Biochemist: The target is an ArnR1-like winged helix-turn-helix domain-containing protein from Thermococcaceae, possibly just one domain of it, and the binder is a 68-residue minibinder.

Target sequence: MRRSKVEIIADILRSTNGTGATKTQIVYRANLNFKLATGYIRYLLKKGYLVEVVENNRRVYKATDKGQAFLREFFTIARELDDILSIENAV

Starting binder sequence: NNKFAKIIQELEDRLWEVFAKGIEIPTEVEELMFQILRALEQGYSEEYIEYLIKEFEEKLKILEKKIQ

Modelled complex:
């Protein structure tokens, strides 16, 4: 079953939690491929959900405050949907 | 303490350069890189990680020959 774009964005932002992530780590952690990850990362940088920083001579990505706020809203909505789906699937 | 950190960064940079040149990265090559990262995170033996790095670099060199 394919993830929605919102789920992919959440997975990418989550993959950078803690010390951040390189591009390759994002692809691996968010279960993407190089082509798909490039498009999402470019979008998230443009919209201010991610920032690129140089640490120890490597480029890592970190979720901004805007990206962290998106994650909080995503999990709030996901919990509400689970409650709705659990009611519908209760047999 | 990761003795492989520099070589892995160099291999990553080389792979992303291949991709930037418009060469499609085969799934098996992507998966080898992911296997290396997973093995490091899970604390596999250095011998196993060295094996994966060797296999990955051999495939990477084939892709790099496609850059003109």
């Amino acid at each position: 079953m394919r993830r929605s774009k919102v789920e992919i964005i959440a997975d990418i932002l989550r993959s950078t939690n803690g010390t951040g992530a390189t591009k390759t780590q994002i692809v691996y952690r968010a279960n993407l491929n190089f082509k798909l990850a490039t498009g999402y990362i470019r979008y998230l940088l443009k919209k201010g959900y991610l920032v690129e920083v140089v640490e120890n001579n490597r480029r890592v990505y970190k979720a901004t405050d805007k990206g962290q706020a998106f994650l909080r809203e995503f999990f709030t909505i996901a919990r509400e949907l689970d409650d709705i789906l659990s009611i519908e699937n209760a047999v | 303490n990761n003795k492989f950190a520099k070589i892995i960064q160099e291999l990553e940079d080389r792979l992303w350069e291949v991709f930037a040149k418009g060469i499609e990265i085969p799934t098996e090559v992507e998966e080898l890189m992911f296997q290396i990262l997973r093995a490091l995170e899970q604390g596999y033996s250095e011998e196993y990680i060295e094996y994966l790095i060797k296999e990955f670099e051999e495939k990477l060199k084939i892709l790099e020959k496609k850059i003109q």

What does the site look like?

Structural biologist: The target's helices supply Lys23, Thr24, Gln25, Val27, Tyr28, Arg29, Phe34, Lys35, Ala37 and Thr38. Beside them lie Thr22, Asn56 and Asn57 in loops, and Arg58 and Arg59 on a strand. The structures and outcomes here are computed, so every effect on binding is a prediction and not a measurement.

Biochemist: How does the starting binder sit there?

Structural biologist: From its first helix, Leu15, Trp16 and Phe19 gather around the target's Phe34, while Gln9 reaches the target's Asn57 and Arg58. From its second, Phe34, Leu37 and Arg38 lie against the target's Tyr28, and Glu41 pairs with the target's Arg29. Note that each chain has a Phe34. Every design is compared with the reference, meaning the best design so far, and every substitution is in the binder.

Biochemist: What happens with Glu12→Asp, in the first helix?

Structural biologist: The modelled interface is essentially unchanged. Glu12 rests against the target's Thr24, and the shorter Asp keeps that contact and adds a hydrogen bond to it. However, the binder's Met33 leaves Thr24, and its Glu41 loses the salt bridge to the target's Arg29. The gains and losses may cancel, and the starting design remains the reference.

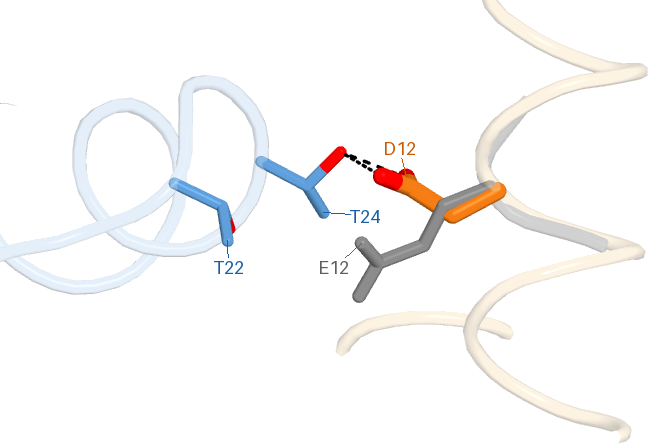
Glu12→Asp beside the target's Thr22 and Thr24, with the old side chain in gray, the new one in orange and target residues in blue. Only one of the repeated predictions is pictured each time, with dashes for its possible hydrogen bonds; only those that persist from model to model count as bonds in the text.

Biochemist: And an aromatic ring there, Glu12→Phe?

Structural biologist: The modelled interface deteriorates. Where Glu lay against the target's Thr24, the Phe design has no reliable placement, so I cannot describe new contacts. A bulky ring may be a poor neighbor for threonine hydroxyls.

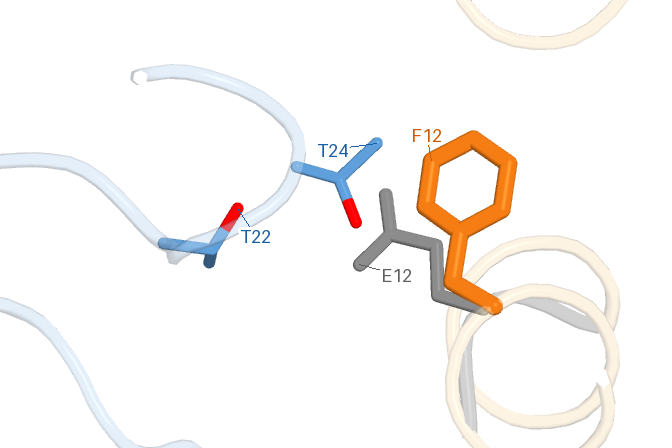
Glu12→Phe, laid onto the reference pose, near the target's Thr22 and Thr24.

Biochemist: What about Leu37→Arg, in the second helix?

Structural biologist: This also makes the modelled interface deteriorate. Leu37 fits against the target's Thr24 and Tyr28, whereas with Arg the binding arrangement becomes uncertain. The site already carries several arginines, so another positive charge is plausibly unwelcome.

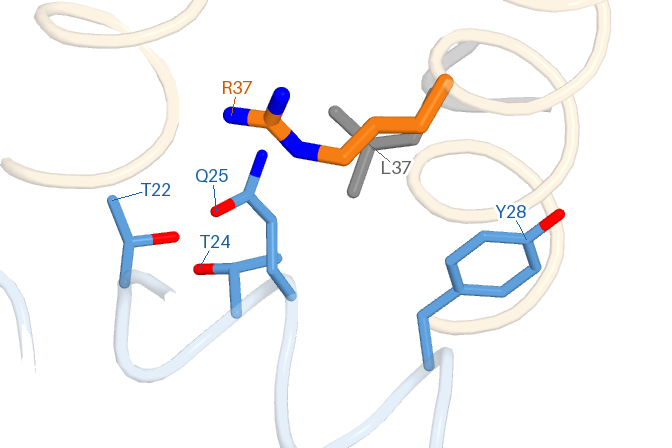
Leu37→Arg, superimposed on the reference pose, with the target's Thr22, Thr24, Gln25 and Tyr28.

Biochemist: How does Glu12→Leu fare?

Structural biologist: The modelled interface deteriorates, and Glu stays. No dependable geometry emerges to replace its contact with the target's Thr24. Leu is close to Glu in size but cannot hydrogen-bond through its side chain, which suggests that Phe's trouble goes beyond bulk.

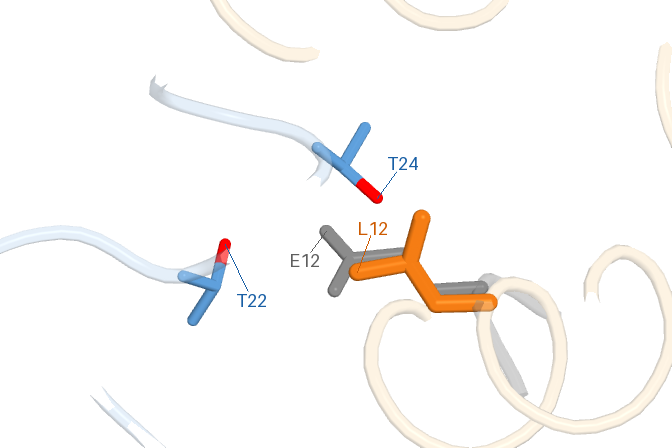
Glu12→Leu, placed on the reference pose, beside the target's Thr22 and Thr24.

Biochemist: What does Glu30→Gln do, in the second helix?

Structural biologist: It brings a large improvement in the modelled interface, and this design becomes the reference. Glu30 touches the target's Asn33 and Phe34 and hydrogen-bonds to the latter's backbone, while Gln keeps only the packing against that Phe34. Elsewhere, the binder's Gln9 moves its hydrogen bond from the backbone of the target's Asn57 to that of Arg59, and the binder's Glu12 gains packing and a hydrogen bond with the target's Thr22. The two Phe34 residues lose touch. Perhaps a neutral amide is easier to hold beside an aromatic ring and lets the binder settle differently, though the local contacts alone do not explain the gain.

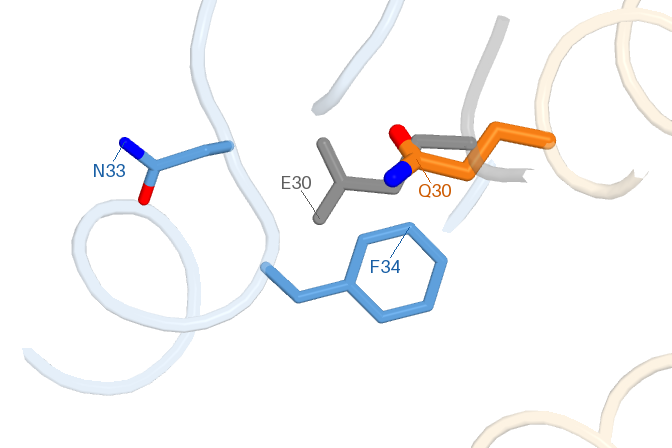
Glu30→Gln next to the target's Asn33 and Phe34.

Biochemist: With Gln30 in place, what comes of Glu12→Ala?

Structural biologist: The modelled interface deteriorates sharply. In this reference, Glu12 lies against the target's Thr22 and Thr24 and hydrogen-bonds to both. A methyl group cannot form those bonds, and the Ala design cannot be positioned with confidence.

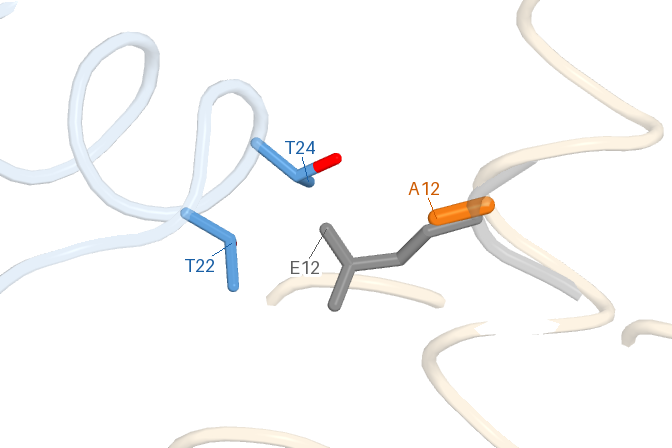
Glu12→Ala, overlaid on the reference pose, with the target's Thr22 and Thr24.

Biochemist: One turn earlier on that helix, how about Gln9→Ser?

Structural biologist: That causes the modelled interface to deteriorate. Gln9 extends along the target's Arg58 and Arg59 and hydrogen-bonds to the Arg59 backbone, while Ser touches only Arg58. The binder's Asp13 also loses its salt bridge to Arg59, and its Glu12 loses packing with the target's Thr22 and the hydrogen bond to Thr24. Ser seems too short to secure the strand.

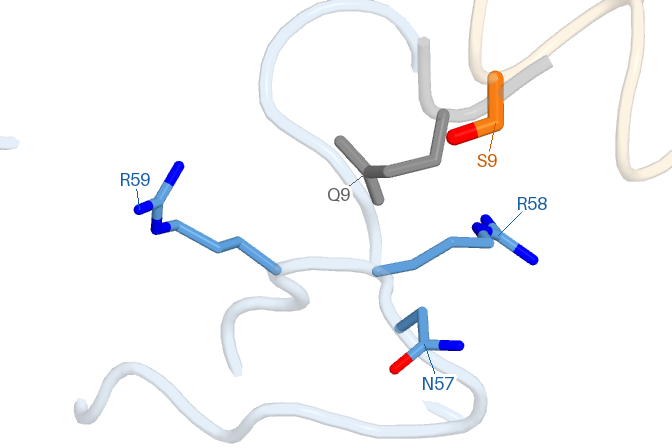
Gln9→Ser with the target's Asn57, Arg58 and Arg59.

Biochemist: And Ala5→Ser, near the start of the helix?

Structural biologist: Again the modelled interface deteriorates. Ala5 only grazes the target's Asn56 and Asn57, and Ser makes no lasting contact. The binder's Gln9 loses its bond to the target's Arg59 backbone, and its Glu12 lets go of the target's Thr22. Ser favors helices less than Ala does, which might unsettle this end of the binder.

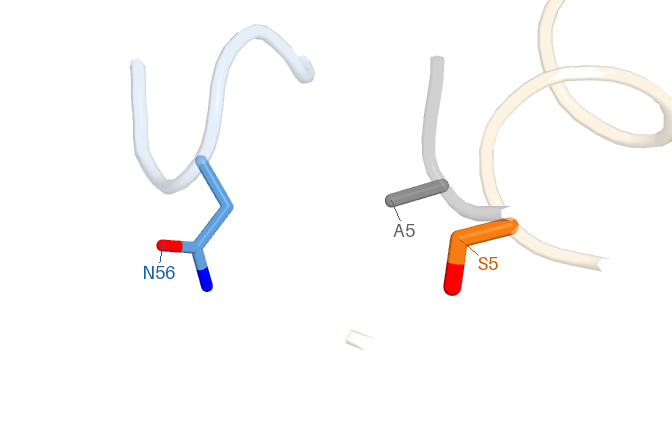
Ala5→Ser near the target's Asn56.

Biochemist: What is the result of Phe34→Lys in the binder's second helix?

Structural biologist: There is a large deterioration in the modelled interface. The binder's ring lies across the target's Thr24, Val27 and Tyr28. Lys still touches Val27 and Tyr28 and finds a hydrogen bond to the target's Leu32 backbone, but it gives up Thr24. The binder's Gln9 bond to the target's Arg59 goes too, as does Glu12's hold on the target's Thr22. A thin, charged chain apparently cannot replace a broad nonpolar face.

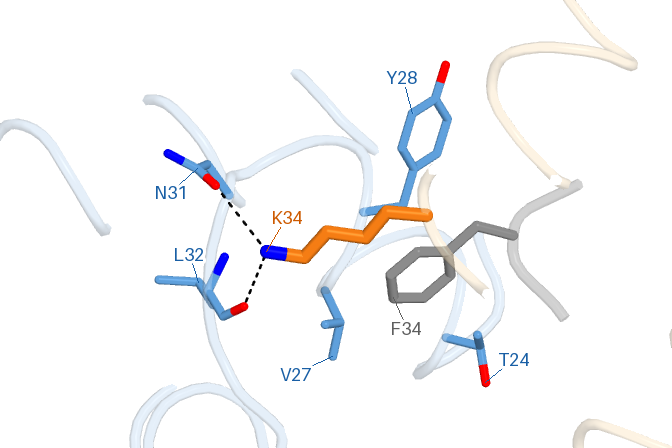
The binder's Phe34→Lys among the target's Thr24, Val27, Tyr28, Asn31 and Leu32.

Biochemist: What about Gln30→Trp?

Structural biologist: The modelled interface deteriorates severely, so Gln stays. Gln30 rests against the target's Phe34, and although Trp could in principle stack there, the prediction settles on no trustworthy arrangement. The indole may simply be too large for this spot.

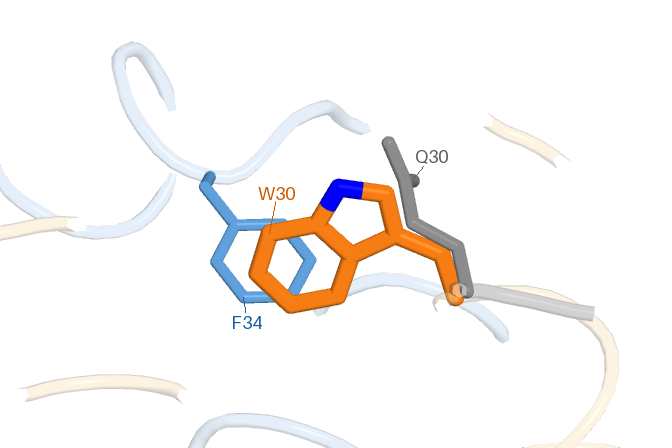
Gln30→Trp, set onto the reference pose, beside the target's Phe34.

Biochemist: Back in the first helix, what does Trp16→Ile do?

Structural biologist: It makes the modelled interface deteriorate greatly. Trp16 spans the target's Lys23, Val27 and Phe34 and hydrogen-bonds to Thr24, whereas the Ile design's position is unresolved. Ile is hydrophobic too, so the likely missing ingredients are the indole's breadth and its NH donor.

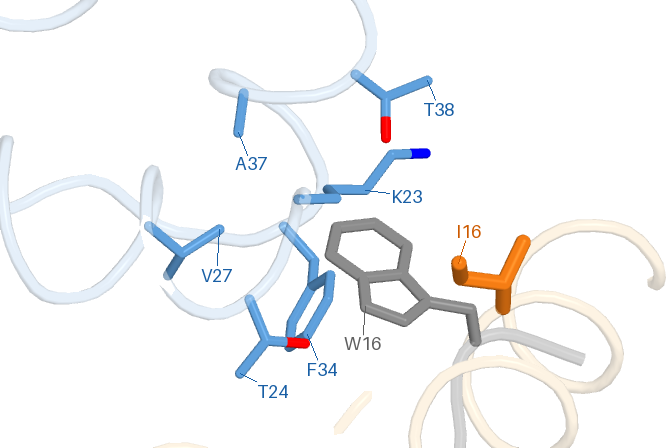
Trp16→Ile with the target's Lys23, Thr24, Val27, Phe34, Ala37 and Thr38.

Biochemist: And Glu12→Ser?

Structural biologist: The modelled interface deteriorates markedly. Glu's hydrogen bonds to the target's Thr22 and Thr24 give way to a complex too uncertain to interpret, so a small hydroxyl does not appear to be enough. Of the replacements at this position, only Asp holds level, which points to a need for a carboxylate.

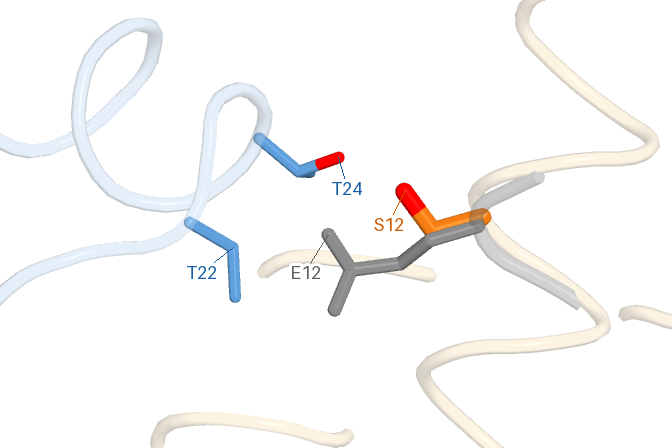
Glu12→Ser, mapped onto the reference pose, near the target's Thr22 and Thr24.

Biochemist: How does the charge reversal Arg38→Asp turn out, in the second helix?

Structural biologist: The modelled interface deteriorates. Arg38 lies against the target's Tyr28, and Asp trades that packing for a hydrogen bond to the same residue. A long, positively charged side chain suits an aromatic ring, and the new bond probably fails to repay its loss.

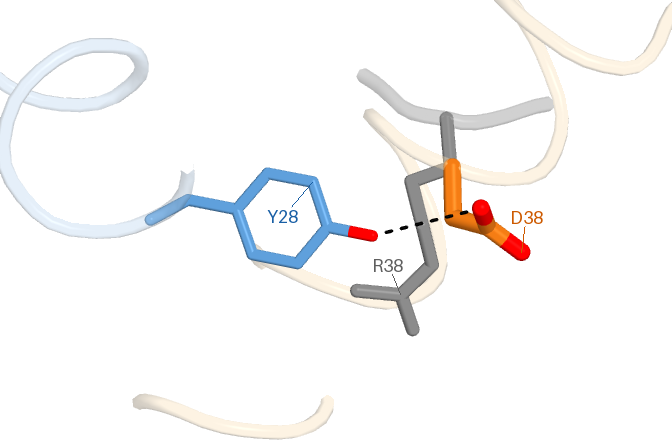
Arg38→Asp beside the target's Tyr28.

Biochemist: What about Glu28→Asp, early in that helix?

Structural biologist: The modelled interface improves, and Asp28 joins Gln30 in the new reference. Neither Glu nor Asp is in sustained contact with the target here, so the contacts do not explain the result. An effect on the start of the binder's helix is possible, but speculative.

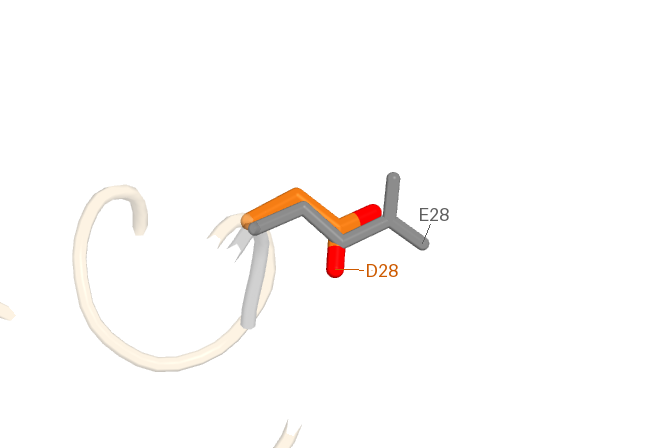
Glu28→Asp, with no target residue close enough to be drawn.

Biochemist: On that background, what does the binder's Phe34→Lys give?

Structural biologist: A steep deterioration of the modelled interface. Of the ring's contacts with the target's Thr24, Val27 and Tyr28, Lys retains only Tyr28. The binder's Ala5 also parts from the target's Arg58, and its Gln9 from Arg59, suggesting that the disturbance spreads to the first helix.

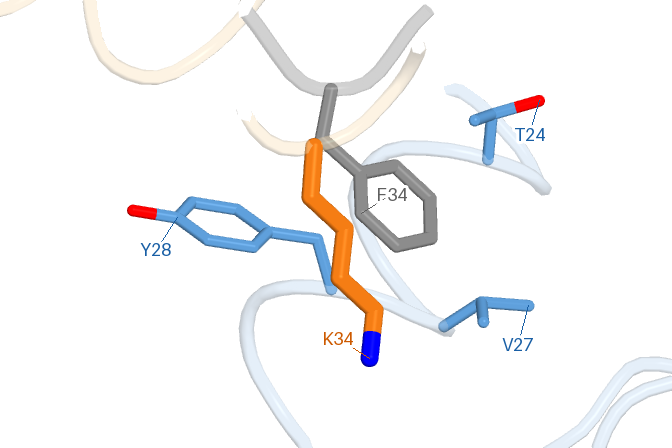
The binder's Phe34→Lys with the target's Thr24, Val27 and Tyr28.

Biochemist: And Leu37→Glu?

Structural biologist: The modelled interface improves, making this the reference. Glu preserves Leu's packing against the target's Thr24, Gln25 and Tyr28, and adds a hydrogen bond to Thr22 and a salt bridge to Arg58. Elsewhere, the binder's Lys6 meets the target's Asn57, and the two Phe34 residues touch again. The binder's Glu12 gains a bond to the target's Thr24 backbone while losing its packing with Thr22. Since Arg fares worse than Leu here, I infer that this position favors a negative charge on a chain long enough to pack.

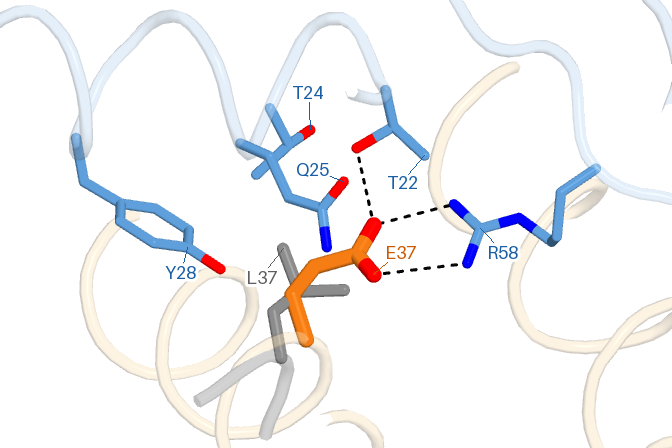
Leu37→Glu with the target's Thr22, Thr24, Gln25, Tyr28 and Arg58.

Biochemist: With Glu37 present, how does the binder's Phe34→Lys behave?

Structural biologist: Once more the modelled interface deteriorates heavily. The ring now touches the target's Thr24, Val27, Tyr28 and Phe34, and Lys keeps just Tyr28. The target's Arg58 also loses its contacts with the binder's Gln9 and its salt bridge with Glu12. The same result on different backgrounds argues that this ring is central to the interface.

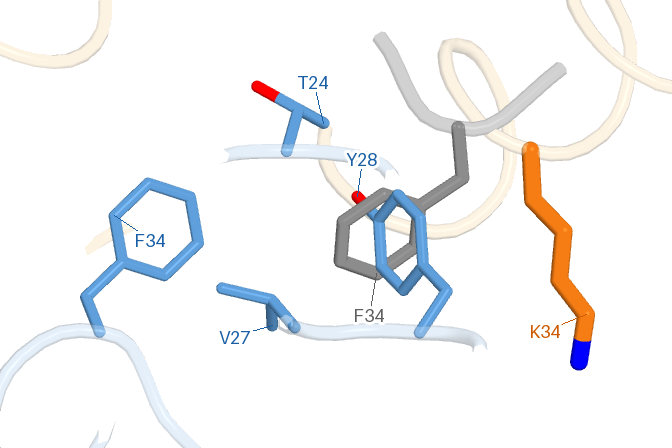
The binder's Phe34→Lys amid the target's Thr24, Val27, Tyr28 and Phe34.

Biochemist: What about its neighbor, Gln35→Glu?

Structural biologist: The modelled interface stays about level, and the reference keeps Gln. Neither side chain engages the target consistently, which may be why the added charge matters little.

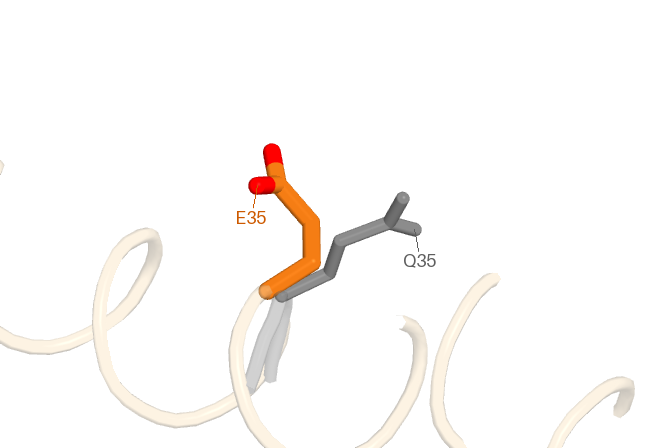
Gln35→Glu, with no target residue near enough to appear.

Biochemist: Which design is best overall?

Structural biologist: The one carrying Glu28→Asp/Glu30→Gln/Leu37→Glu. Its modelled interface is greatly improved over the start and is predicted with confidence.

Final binder sequence: NNKFAKIIQELEDRLWEVFAKGIEIPTDVQELMFQIERALEQGYSEEYIEYLIKEFEEKLKILEKKIQ

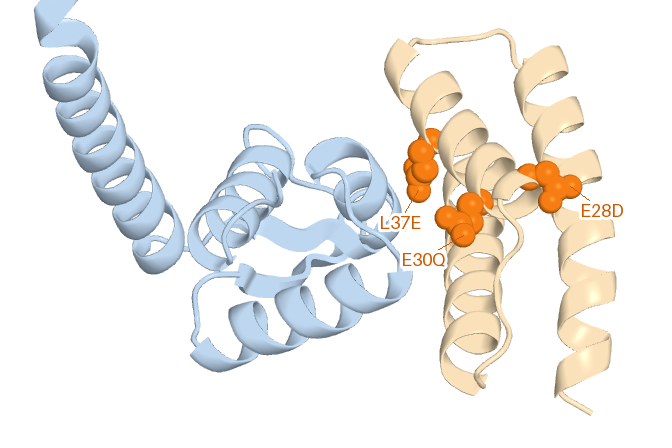
The whole final complex, with the target in pale blue, the binder in pale orange and the side chains that differ from the start as orange spheres.

Biochemist: So what does this target want from a binder?

Structural biologist: The predictions favor an aromatic core, with the binder's Trp16 and Phe34 covering the target's Thr24, Val27 and Phe34, and the binder's Phe34 and Arg38 lying against Tyr28. Beside that core they favor carboxylates at binder positions 12 and 37, facing the target's Thr22, Thr24 and Arg58, and a long polar Gln9 that reaches the Arg59 backbone. They also prefer neutral Gln at binder position 30, Ala at 5 and, for unclear reasons, Asp at 28. The binder's Leu15, Phe19, Asp13 and Glu41 contribute contacts as well, but no substitution tests them.

For predicted binding, avoid nonpolar or very small residues at binder position 12, Arg at 37, Trp at 30 and Ser at 5. Avoid also trading away the reach or broad packing of Gln9, Trp16, Phe34 and Arg38, even when the replacement offers a new hydrogen bond.